# Nanobody substitutions against a Nitrososphaera response regulator

The target is a Nitrososphaera response regulator with CheY-like receiver, AAA-type ATPase and DNA-binding domains; the sequence used here may cover just one domain. The site is a stretch of β-strand flanked by helices and loops, mixing hydrophobic side chains with glutamates.

Target: MRILVAEDESNILLMYKIFLEGEGHDVITSRDGIECVEQYELWNQKNLPFDVVMMDYRMPKMDGRDAAKRILAIHPGQTIVMITAYSKELEGLFSGIEEIQVLQKPFELDSLLELLKSVYERKRSQPTSSLT

Starting nanobody: QVQLQESGGGLVQAGGSLRLSCAASEHFSSNSTVGWFRQAPGKEREFVAAIRLSGGSTYYADSVKGRFTISRDNAKRTQYLQMSSLKPEDTAVYYCAAGGFGISVRSESNYDYWGQGTQVTVSS

Folding the sequences together gives this model.
């Protein structure tokens, strides 16, 4: 899958990139919410959309809440994985939005893989699969 | 491949209680959600209850709130539905569900794994 990852801590971001690329995904990285939205728009304009946008809830310049809102305004069907210590706040903000997936900290990398496998299988089983 | 197996269904009189169990054949993420759905004859399958494994937040359909309690034993990979004050309209096949990471826990599409169902019949 094509994955956009937003994480402000450089070592954590590199770990995600190496891990996800090792699992066979194409990864674009960003270090804050503004860069995340800019990368999302750039690659969407190139007709290379993301299957998943993965973001930390807390980031400098623009947090994951506001970045997710902007991305969903561009593409309401975008799958977004929100990484947070406080998933209860997100339930209030994104109630009823099926595209929002949650990984509550702390989590094992096996949980990320299981989530991504779930996303991949749902896309394959849709009438018009769009795994590109 | 996760396999889910329900047990504890049966015949009970109105006002009675039952406890349903659902065991998973494999471990799956503590970050996911598990739940229960039910389908009465001639009706669409409907949400009953869910619990998010991380943090333990619980969710209930309005029709069962205050009467049903969902719980989870992660070490045993088993979820439970304690049903009390049962009514004839609770008569249905009860399905356990698991493997959801979505914030919309009430949606069937959130869950990747399903049990085969256990019959609950509530007589008047």

Numbering runs sequentially along each chain, not by an antibody scheme. All structures and effects described here come from computation, not experiment.

Initially, the binder's CDR3 pairs with the target strand, F101 and I103 making backbone hydrogen bonds to target V102 and I100. CDR1 lies near target S111 and E114, and CDR2 reaches target E91. Each mutant is compared with the parent, the best design so far. Substitutions are always in the binder.

## Mutant 1: S104→Y/D112→K

In the parent's CDR3, S104 hydrogen-bonds to the backbone of target I97, and D112 to target S118. Predicted affinity falls sharply, and no reliable binding mode emerges. Added bulk and a reversed charge could each disturb these bonds, but their effects cannot be separated.

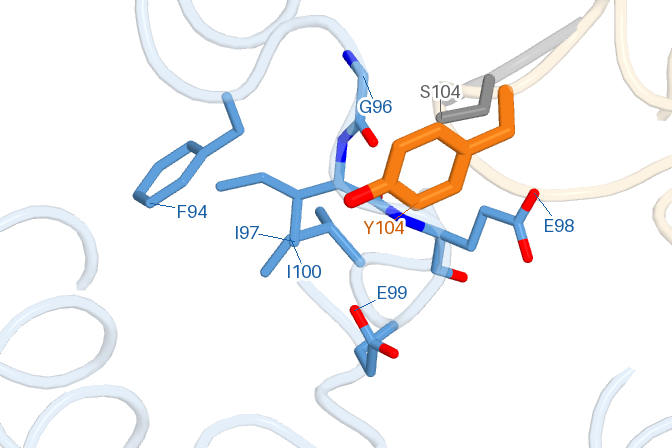
S104→Y overlaid on the parent's pose near target G96, I97 and E98, with the old side chain gray, the new one orange and target residues blue. Dashes in these pictures mark polar contacts in a single prediction; the text counts only contacts that most of the models share.

## Mutant 2: F28→L/I103→G/S107→D

F28 in CDR1 grazes target E114. In CDR3, I103 nestles among target L90, E91, I100 and V102, while S107 hydrogen-bonds to target E98. Predicted affinity decreases greatly, leaving the binder's position uncertain. Glycine probably empties a hydrophobic patch, and aspartate may repel target E98.

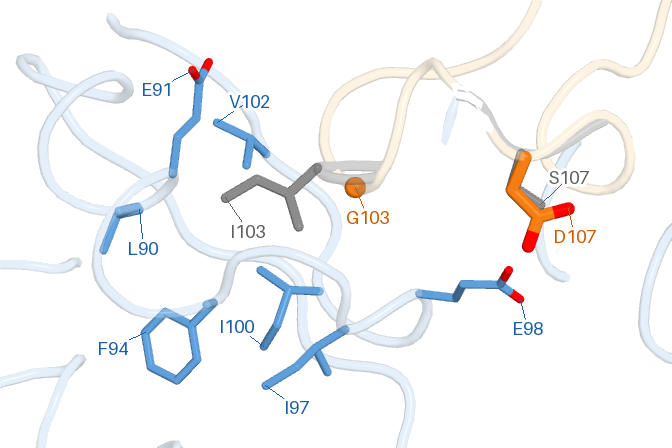
I103→G/S107→D overlaid on the parent's pose near target L90, E98, I100 and V102.

## Mutant 3: F28→H/F101→I/I103→V/S109→A

F101 rests against target L103, E114 and L115, and I103 against the patch around target L90. F28 skims target E114, and S109 hydrogen-bonds to target E98. The result is a large fall in predicted affinity, with no dependable complex. Shrinking both hydrophobic side chains on the paired strand may loosen the fit, and alanine lacks serine's hydroxyl.

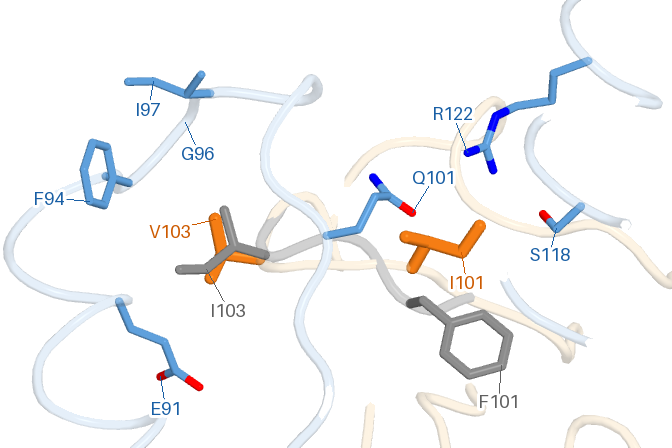
F101→I/I103→V overlaid on the parent's pose near target E91, F94, Q101 and S118.

## Mutant 4: Y59→N/S104→Y

Y59 in CDR2 lies against target E91 and hydrogen-bonds to it; S104 bonds to the backbone of target I97. Predicted affinity falls steeply, and the binder cannot be placed reliably. The substitution shared with mutant 1 suggests that tyrosine at 104 suits this parent poorly, though neither mutant tests it alone.

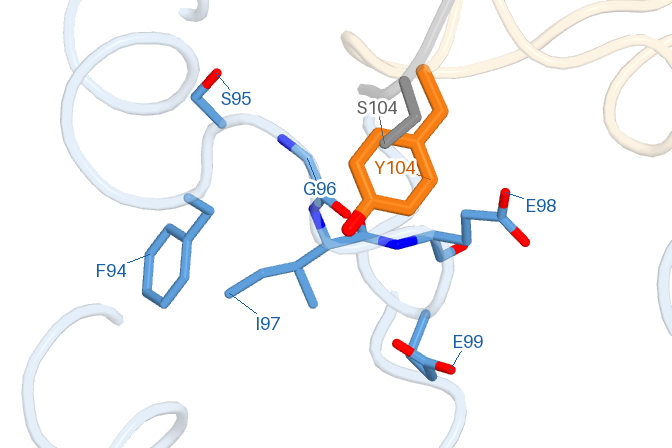
S104→Y overlaid on the parent's pose near target S95, G96, I97 and E98.

## Mutant 5: G102→F/S109→L

G102, between the strand-pairing residues of CDR3, brushes target I100 and Q101. S109 hydrogen-bonds to target E98. Predicted affinity decreases markedly, and the docking is unresolved. A ring may crowd the closely paired backbones, while leucine offers a carboxylate no hydrogen bond.

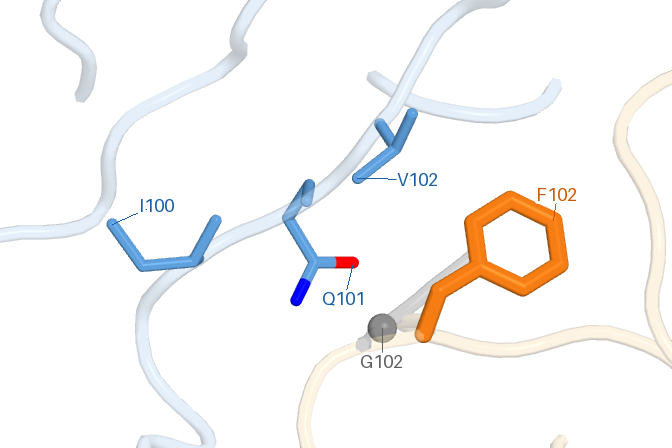
G102→F overlaid on the parent's pose beside target I100, Q101 and V102.

## Mutant 6: I103→F/S109→Q

I103 contacts target L90, E91, I100 and V102, and S109 bonds to target E98. With both enlarged, predicted affinity falls a long way, and no trustworthy structure results. Either side chain might be hard to accommodate in this parent, and the pair does not reveal which.

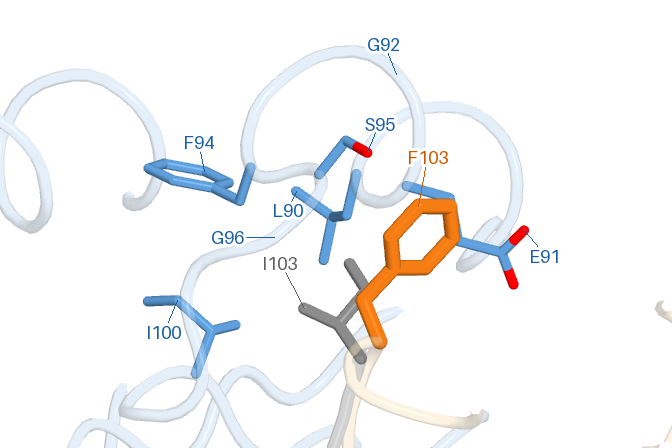
I103→F overlaid on the parent's pose near target L90, E91, F94 and I100.

## Mutant 7: R52→H/S54→Q

In CDR2, R52 forms a salt bridge with target E91, and S54 only just reaches target Q104. Predicted affinity rises, and this mutant becomes the parent.

H52 settles against target Q104, and Q54 hydrogen-bonds to the backbone of target P106. Binder Y59 loses its hydrogen bond to target E91, but binder R106 takes over the salt bridge. Glutamine's longer reach plausibly helps, although the substitutions are not tested separately.

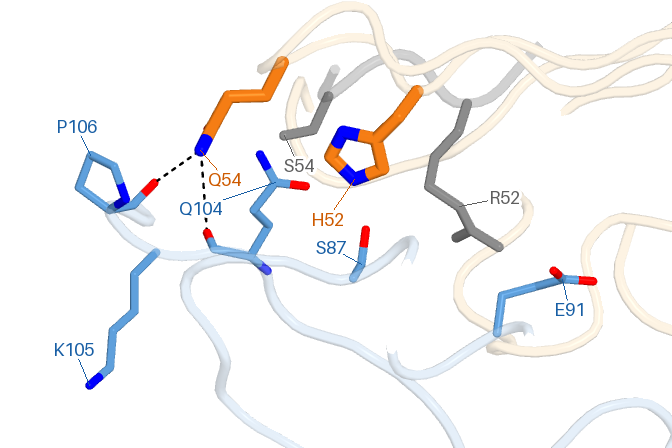
R52→H/S54→Q with target E91, Q104, K105 and P106.

## Mutant 8: N31→S/F101→Q/I103→L

N31 in CDR1 touches target L103 and Q104, bonding to the latter's backbone. F101 meets target E114 and L115, and I103 occupies the patch containing target L90, F94 and V102. A large decrease in predicted affinity follows, without a well-defined complex. Serine may be too short, glutamine too polar or leucine differently shaped from what the patch needs.

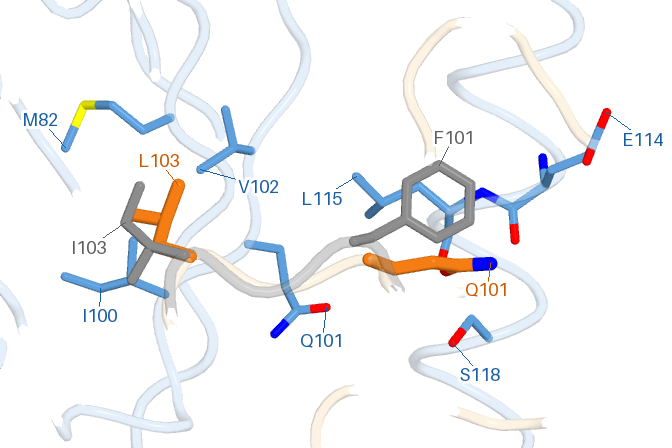
F101→Q/I103→L overlaid on the parent's pose near target I100, V102, E114 and L115.

## Mutant 9: S30→N/Y59→N/S109→K/D112→K

S30 in CDR1 has no steady partner, and Y59 leans on target K88 and E91. S109 hydrogen-bonds to target E98 and, through its backbone, to target R122. D112 bonds to target S118 and forms a salt bridge with R122. Predicted affinity increases, so all four substitutions are carried forward.

K112 now forms a salt bridge with target E121, despite the like charge of target K117 nearby. N30 grazes target S111, K109 brushes target E98 and R122, and N59 has no lasting contact. Binder R106 loses its salt bridge. Lysines may suit the surrounding glutamates, but the contacts explain the gain only partly. Y59→N and D112→K, both present in earlier losing mutants, are evidently tolerable here.

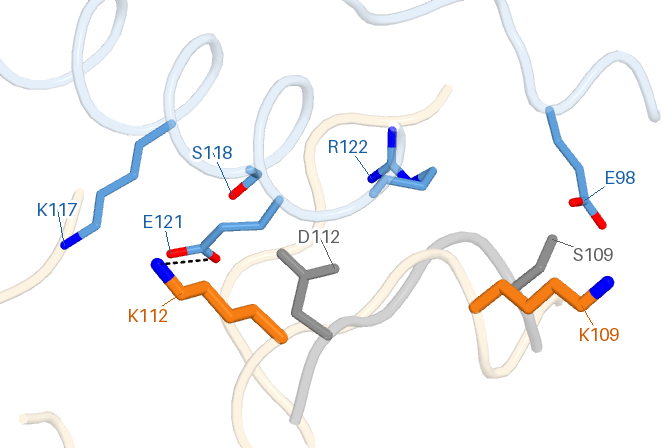
S109→K/D112→K with target E98, K117, E121 and R122.

## Mutant 10: H52→R/S104→Y

H52 sits against target Q104, while S104 now only skims target G96, I97 and E98. Predicted affinity decreases, and mutant 9 remains the parent.

R52 keeps the contact with target Q104 and adds a hydrogen bond, and Y104 lies across target S95 and G96. Binder Q54 loses its bond to the backbone of target Q104. That loss may matter, but the contacts give no clear explanation.

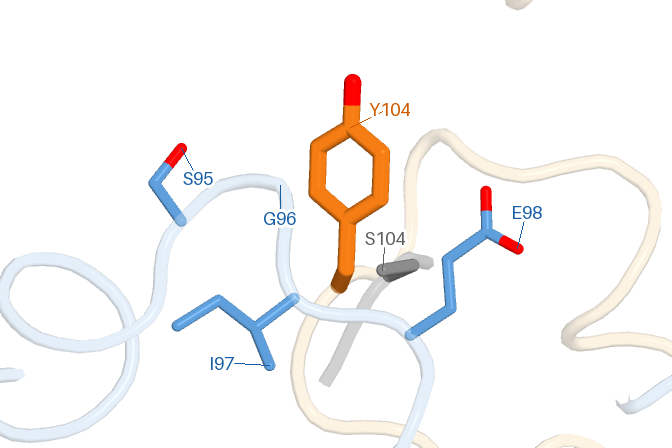
S104→Y with target S95, G96, I97 and E98.

## Mutant 11: Q54→M/F101→V

Q54 hydrogen-bonds to the backbone at target Q104 and P106, and F101 covers target L103, E114 and L115. Predicted affinity falls heavily, and the binder finds no settled position. Methionine cannot donate glutamine's hydrogen bonds, and valine probably covers too little of the helix.

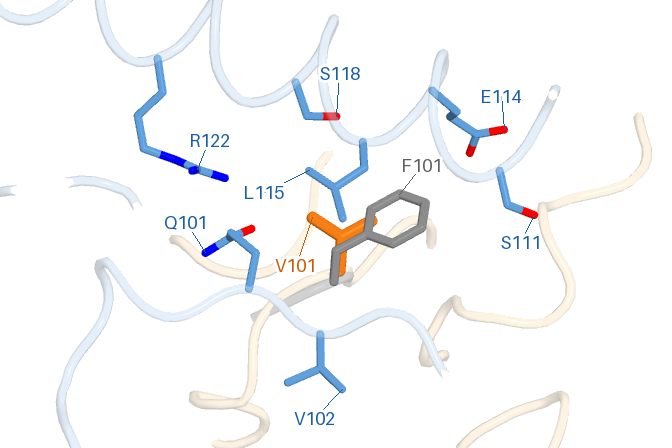
F101→V overlaid on the parent's pose near target V102, E114, L115 and S118.

## Mutant 12: H52→R/I103→F/S104→Y

H52 touches target Q104, and S104 skims the target loop around G96. I103 contacts target L90, E91, F94, I100 and V102. Predicted affinity rises, making this the new parent.

F103 retains the contacts and backbone bond of isoleucine and also reaches target M82 and Y86. Binder R52 and S57 now meet target Y86, R52 bonds to target Q104, and Y104 covers target S95, G96 and E98.

This mutant differs from mutant 10 only by I103→F, so the gain over that mutant belongs to phenylalanine, which probably fills the hydrophobic pocket more completely. The same substitution appears in mutant 6, however, so its benefit may depend on the surrounding residues.

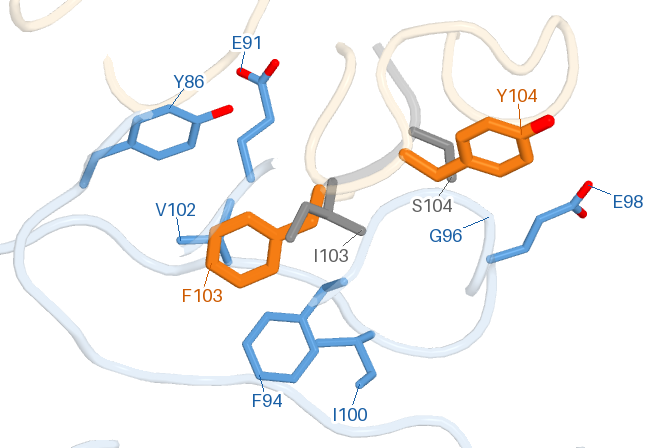
I103→F/S104→Y with target Y86, F94, G96, E98 and V102.

## Mutant 13: N59→A/F103→W/Y104→R/K112→R

In this parent N59 hydrogen-bonds to target E91. F103 fills the pocket, Y104 covers the target loop around G96, and K112 pairs with target E121. Predicted affinity decreases substantially.

W103 gains contact with target T84 and a hydrogen bond to target Q104, but loses target M82, F94 and I100, including the backbone pairing. R104 bonds to the backbone at target I97 and I100, R112 keeps the salt bridge while pressing against target K117, and A59 loses its partner. Tryptophan may be too large to seat properly, with the new polar contacts failing to compensate.

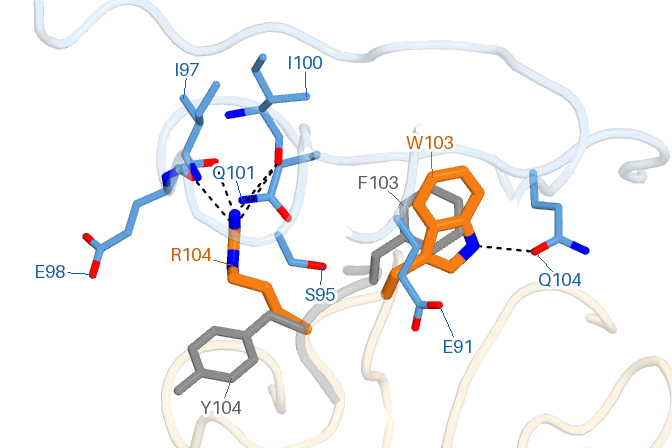
F103→W/Y104→R, with the parent overlaid on the mutant's pose, near target E91, I97, I100 and Q104.

## Mutant 14: Q54→N/S57→E/N110→D

Q54 hydrogen-bonds to target Q104 and P106, and its CDR2 neighbor S57 touches target Y86. N110 in CDR3 has no regular partner. Predicted affinity falls sharply, with no credible binding mode. Asparagine may not reach the target backbone, and added negative charge may be unwelcome at a glutamate-rich site.

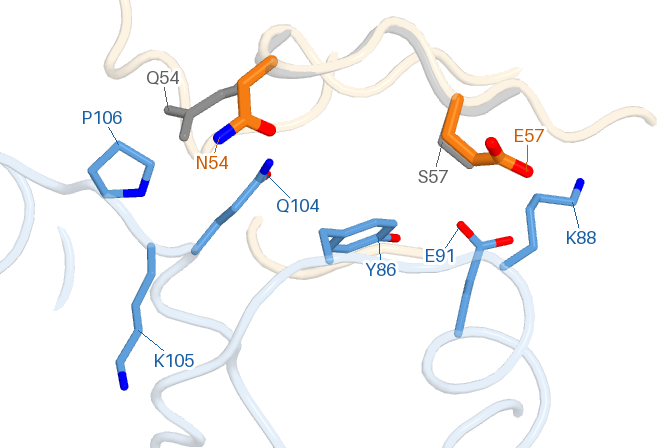
Q54→N/S57→E overlaid on the parent's pose near target Y86, E91, Q104 and P106.

## Mutant 15: N59→G/F101→Y

N59 bonds to target E91, and F101 lies against target E114, L115 and S118. Once changed, they give a large decrease in predicted affinity and an uncertain placement. Tyrosine's hydroxyl may fit poorly against the helix, but glycine's lost hydrogen bond and extra flexibility could equally be responsible.

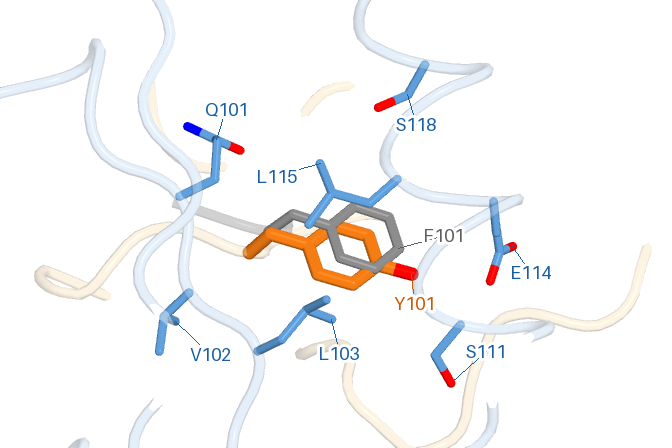
F101→Y with target V102, L103, E114, L115 and S118.

## Mutant 16: F28→I/G99→Q

F28 makes only glancing contact with target E114, and G99 in CDR3 has no steady contact. Predicted affinity increases, and both substitutions enter the parent.

Neither new side chain engages the target consistently. Instead, binder S29 trades its bond to target S111 and its backbone bond to target E114 for a side-chain bond to E114, while binder N31 comes against target S111. The effect is probably indirect, perhaps through the shape of the loops.

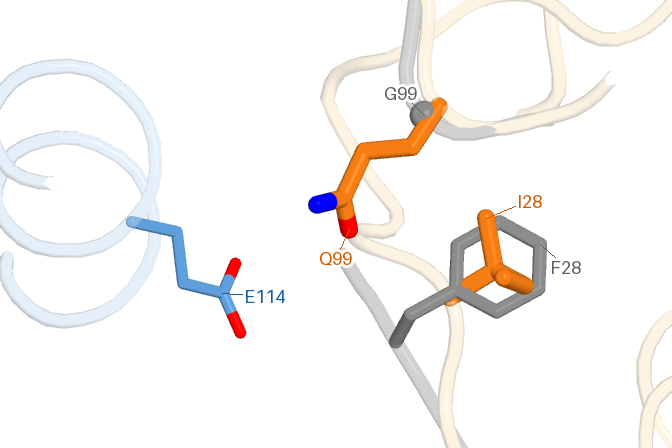
F28→I/G99→Q with target E114.

## Mutant 17: N59→Y/F101→D/G102→Q/S107→H

N59 and S107 hydrogen-bond to target E91 and E98, respectively. F101 rests on the target helix at E114, L115 and S118, and G102 skims the target strand. Predicted affinity falls greatly, and no reliable complex forms in the model. Aspartate would put a negative charge beside target E114 and L115, while glutamine may crowd the paired strands.

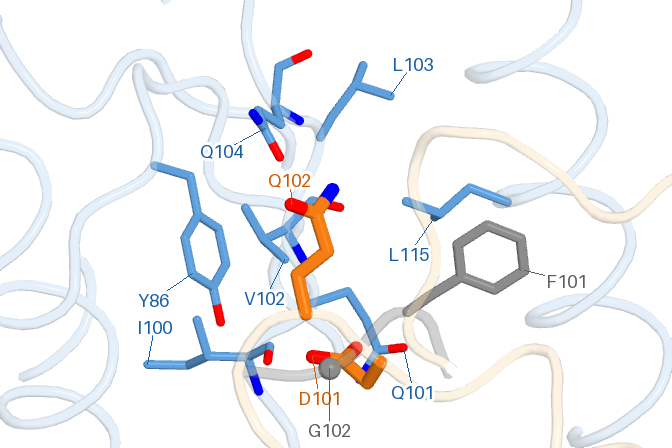
F101→D/G102→Q overlaid on the parent's pose near target I100, Q101, V102 and L115.

## Mutant 18: S57→V/T58→S/F101→A/F103→L

In CDR2, S57 touches target Y86, and the backbone of T58 bonds to target K88. F101 lies against the helix bearing target L115, and F103 fills the pocket. Predicted affinity decreases steeply, leaving the pose undetermined. Removing both rings probably sacrifices much buried surface, although the CDR2 changes may contribute.

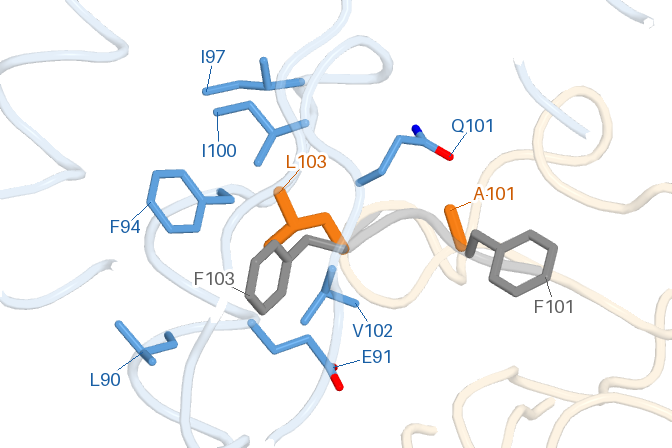
F101→A/F103→L overlaid on the parent's pose near target L90, F94, I100 and V102.

## The resulting design

Mutant 16 is the best overall, with a confidently modelled interface and a predicted affinity far above that of the start. It carries F28→I/S30→N/S54→Q/Y59→N/G99→Q/I103→F/S104→Y/S109→K/D112→K; position 52 has returned to arginine.

Final nanobody: QVQLQESGGGLVQAGGSLRLSCAASEHISNNSTVGWFRQAPGKEREFVAAIRLQGGSTNYADSVKGRFTISRDNAKRTQYLQMSSLKPEDTAVYYCAAQGFGFYVRSEKNYKYWGQGTQVTVSS

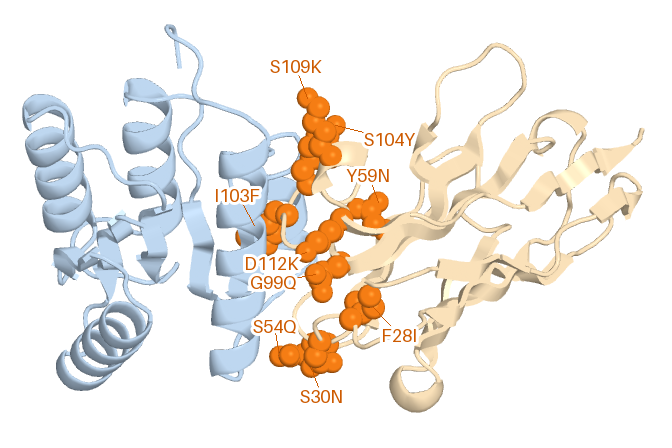
The whole final complex, with the target pale blue, the binder pale orange and side chains that differ from the start as orange spheres.

## What this target wants from a binder

The predictions favor a CDR3 that pairs with the target backbone at I100 and V102 and presents a phenylalanine on either side of G102. Binder F103 fills the pocket formed by target M82, Y86, L90, F94, I100 and V102, and is the only substitution whose benefit is isolated, in a background containing R52 and Y104. Binder F101 covers target E114, L115 and S118. Every mutant replacing it fares far worse, though each also carries other changes.

Around this core, the models favor polar side chains with suitable reach. Binder R52 and Q54 engage target Q104, with Q54 extending to the backbone of P106. Binder N59 bonds to target E91, S107 to target E98, and H27 and S29 to target E114, while N31 bonds to the backbone of target Q104. A lysine at 112 pairs with target E121, and a tyrosine at 104 can cover the target loop at S95 and G96.

The predictions argue against replacing F101, enlarging G102, putting tryptophan or a smaller side chain at 103, removing the long amide at 54, and adding acidic residues near the target's glutamates. These cautions come from combined substitutions, and several changes appear in both losing and winning mutants, so each is best judged together with its neighbors.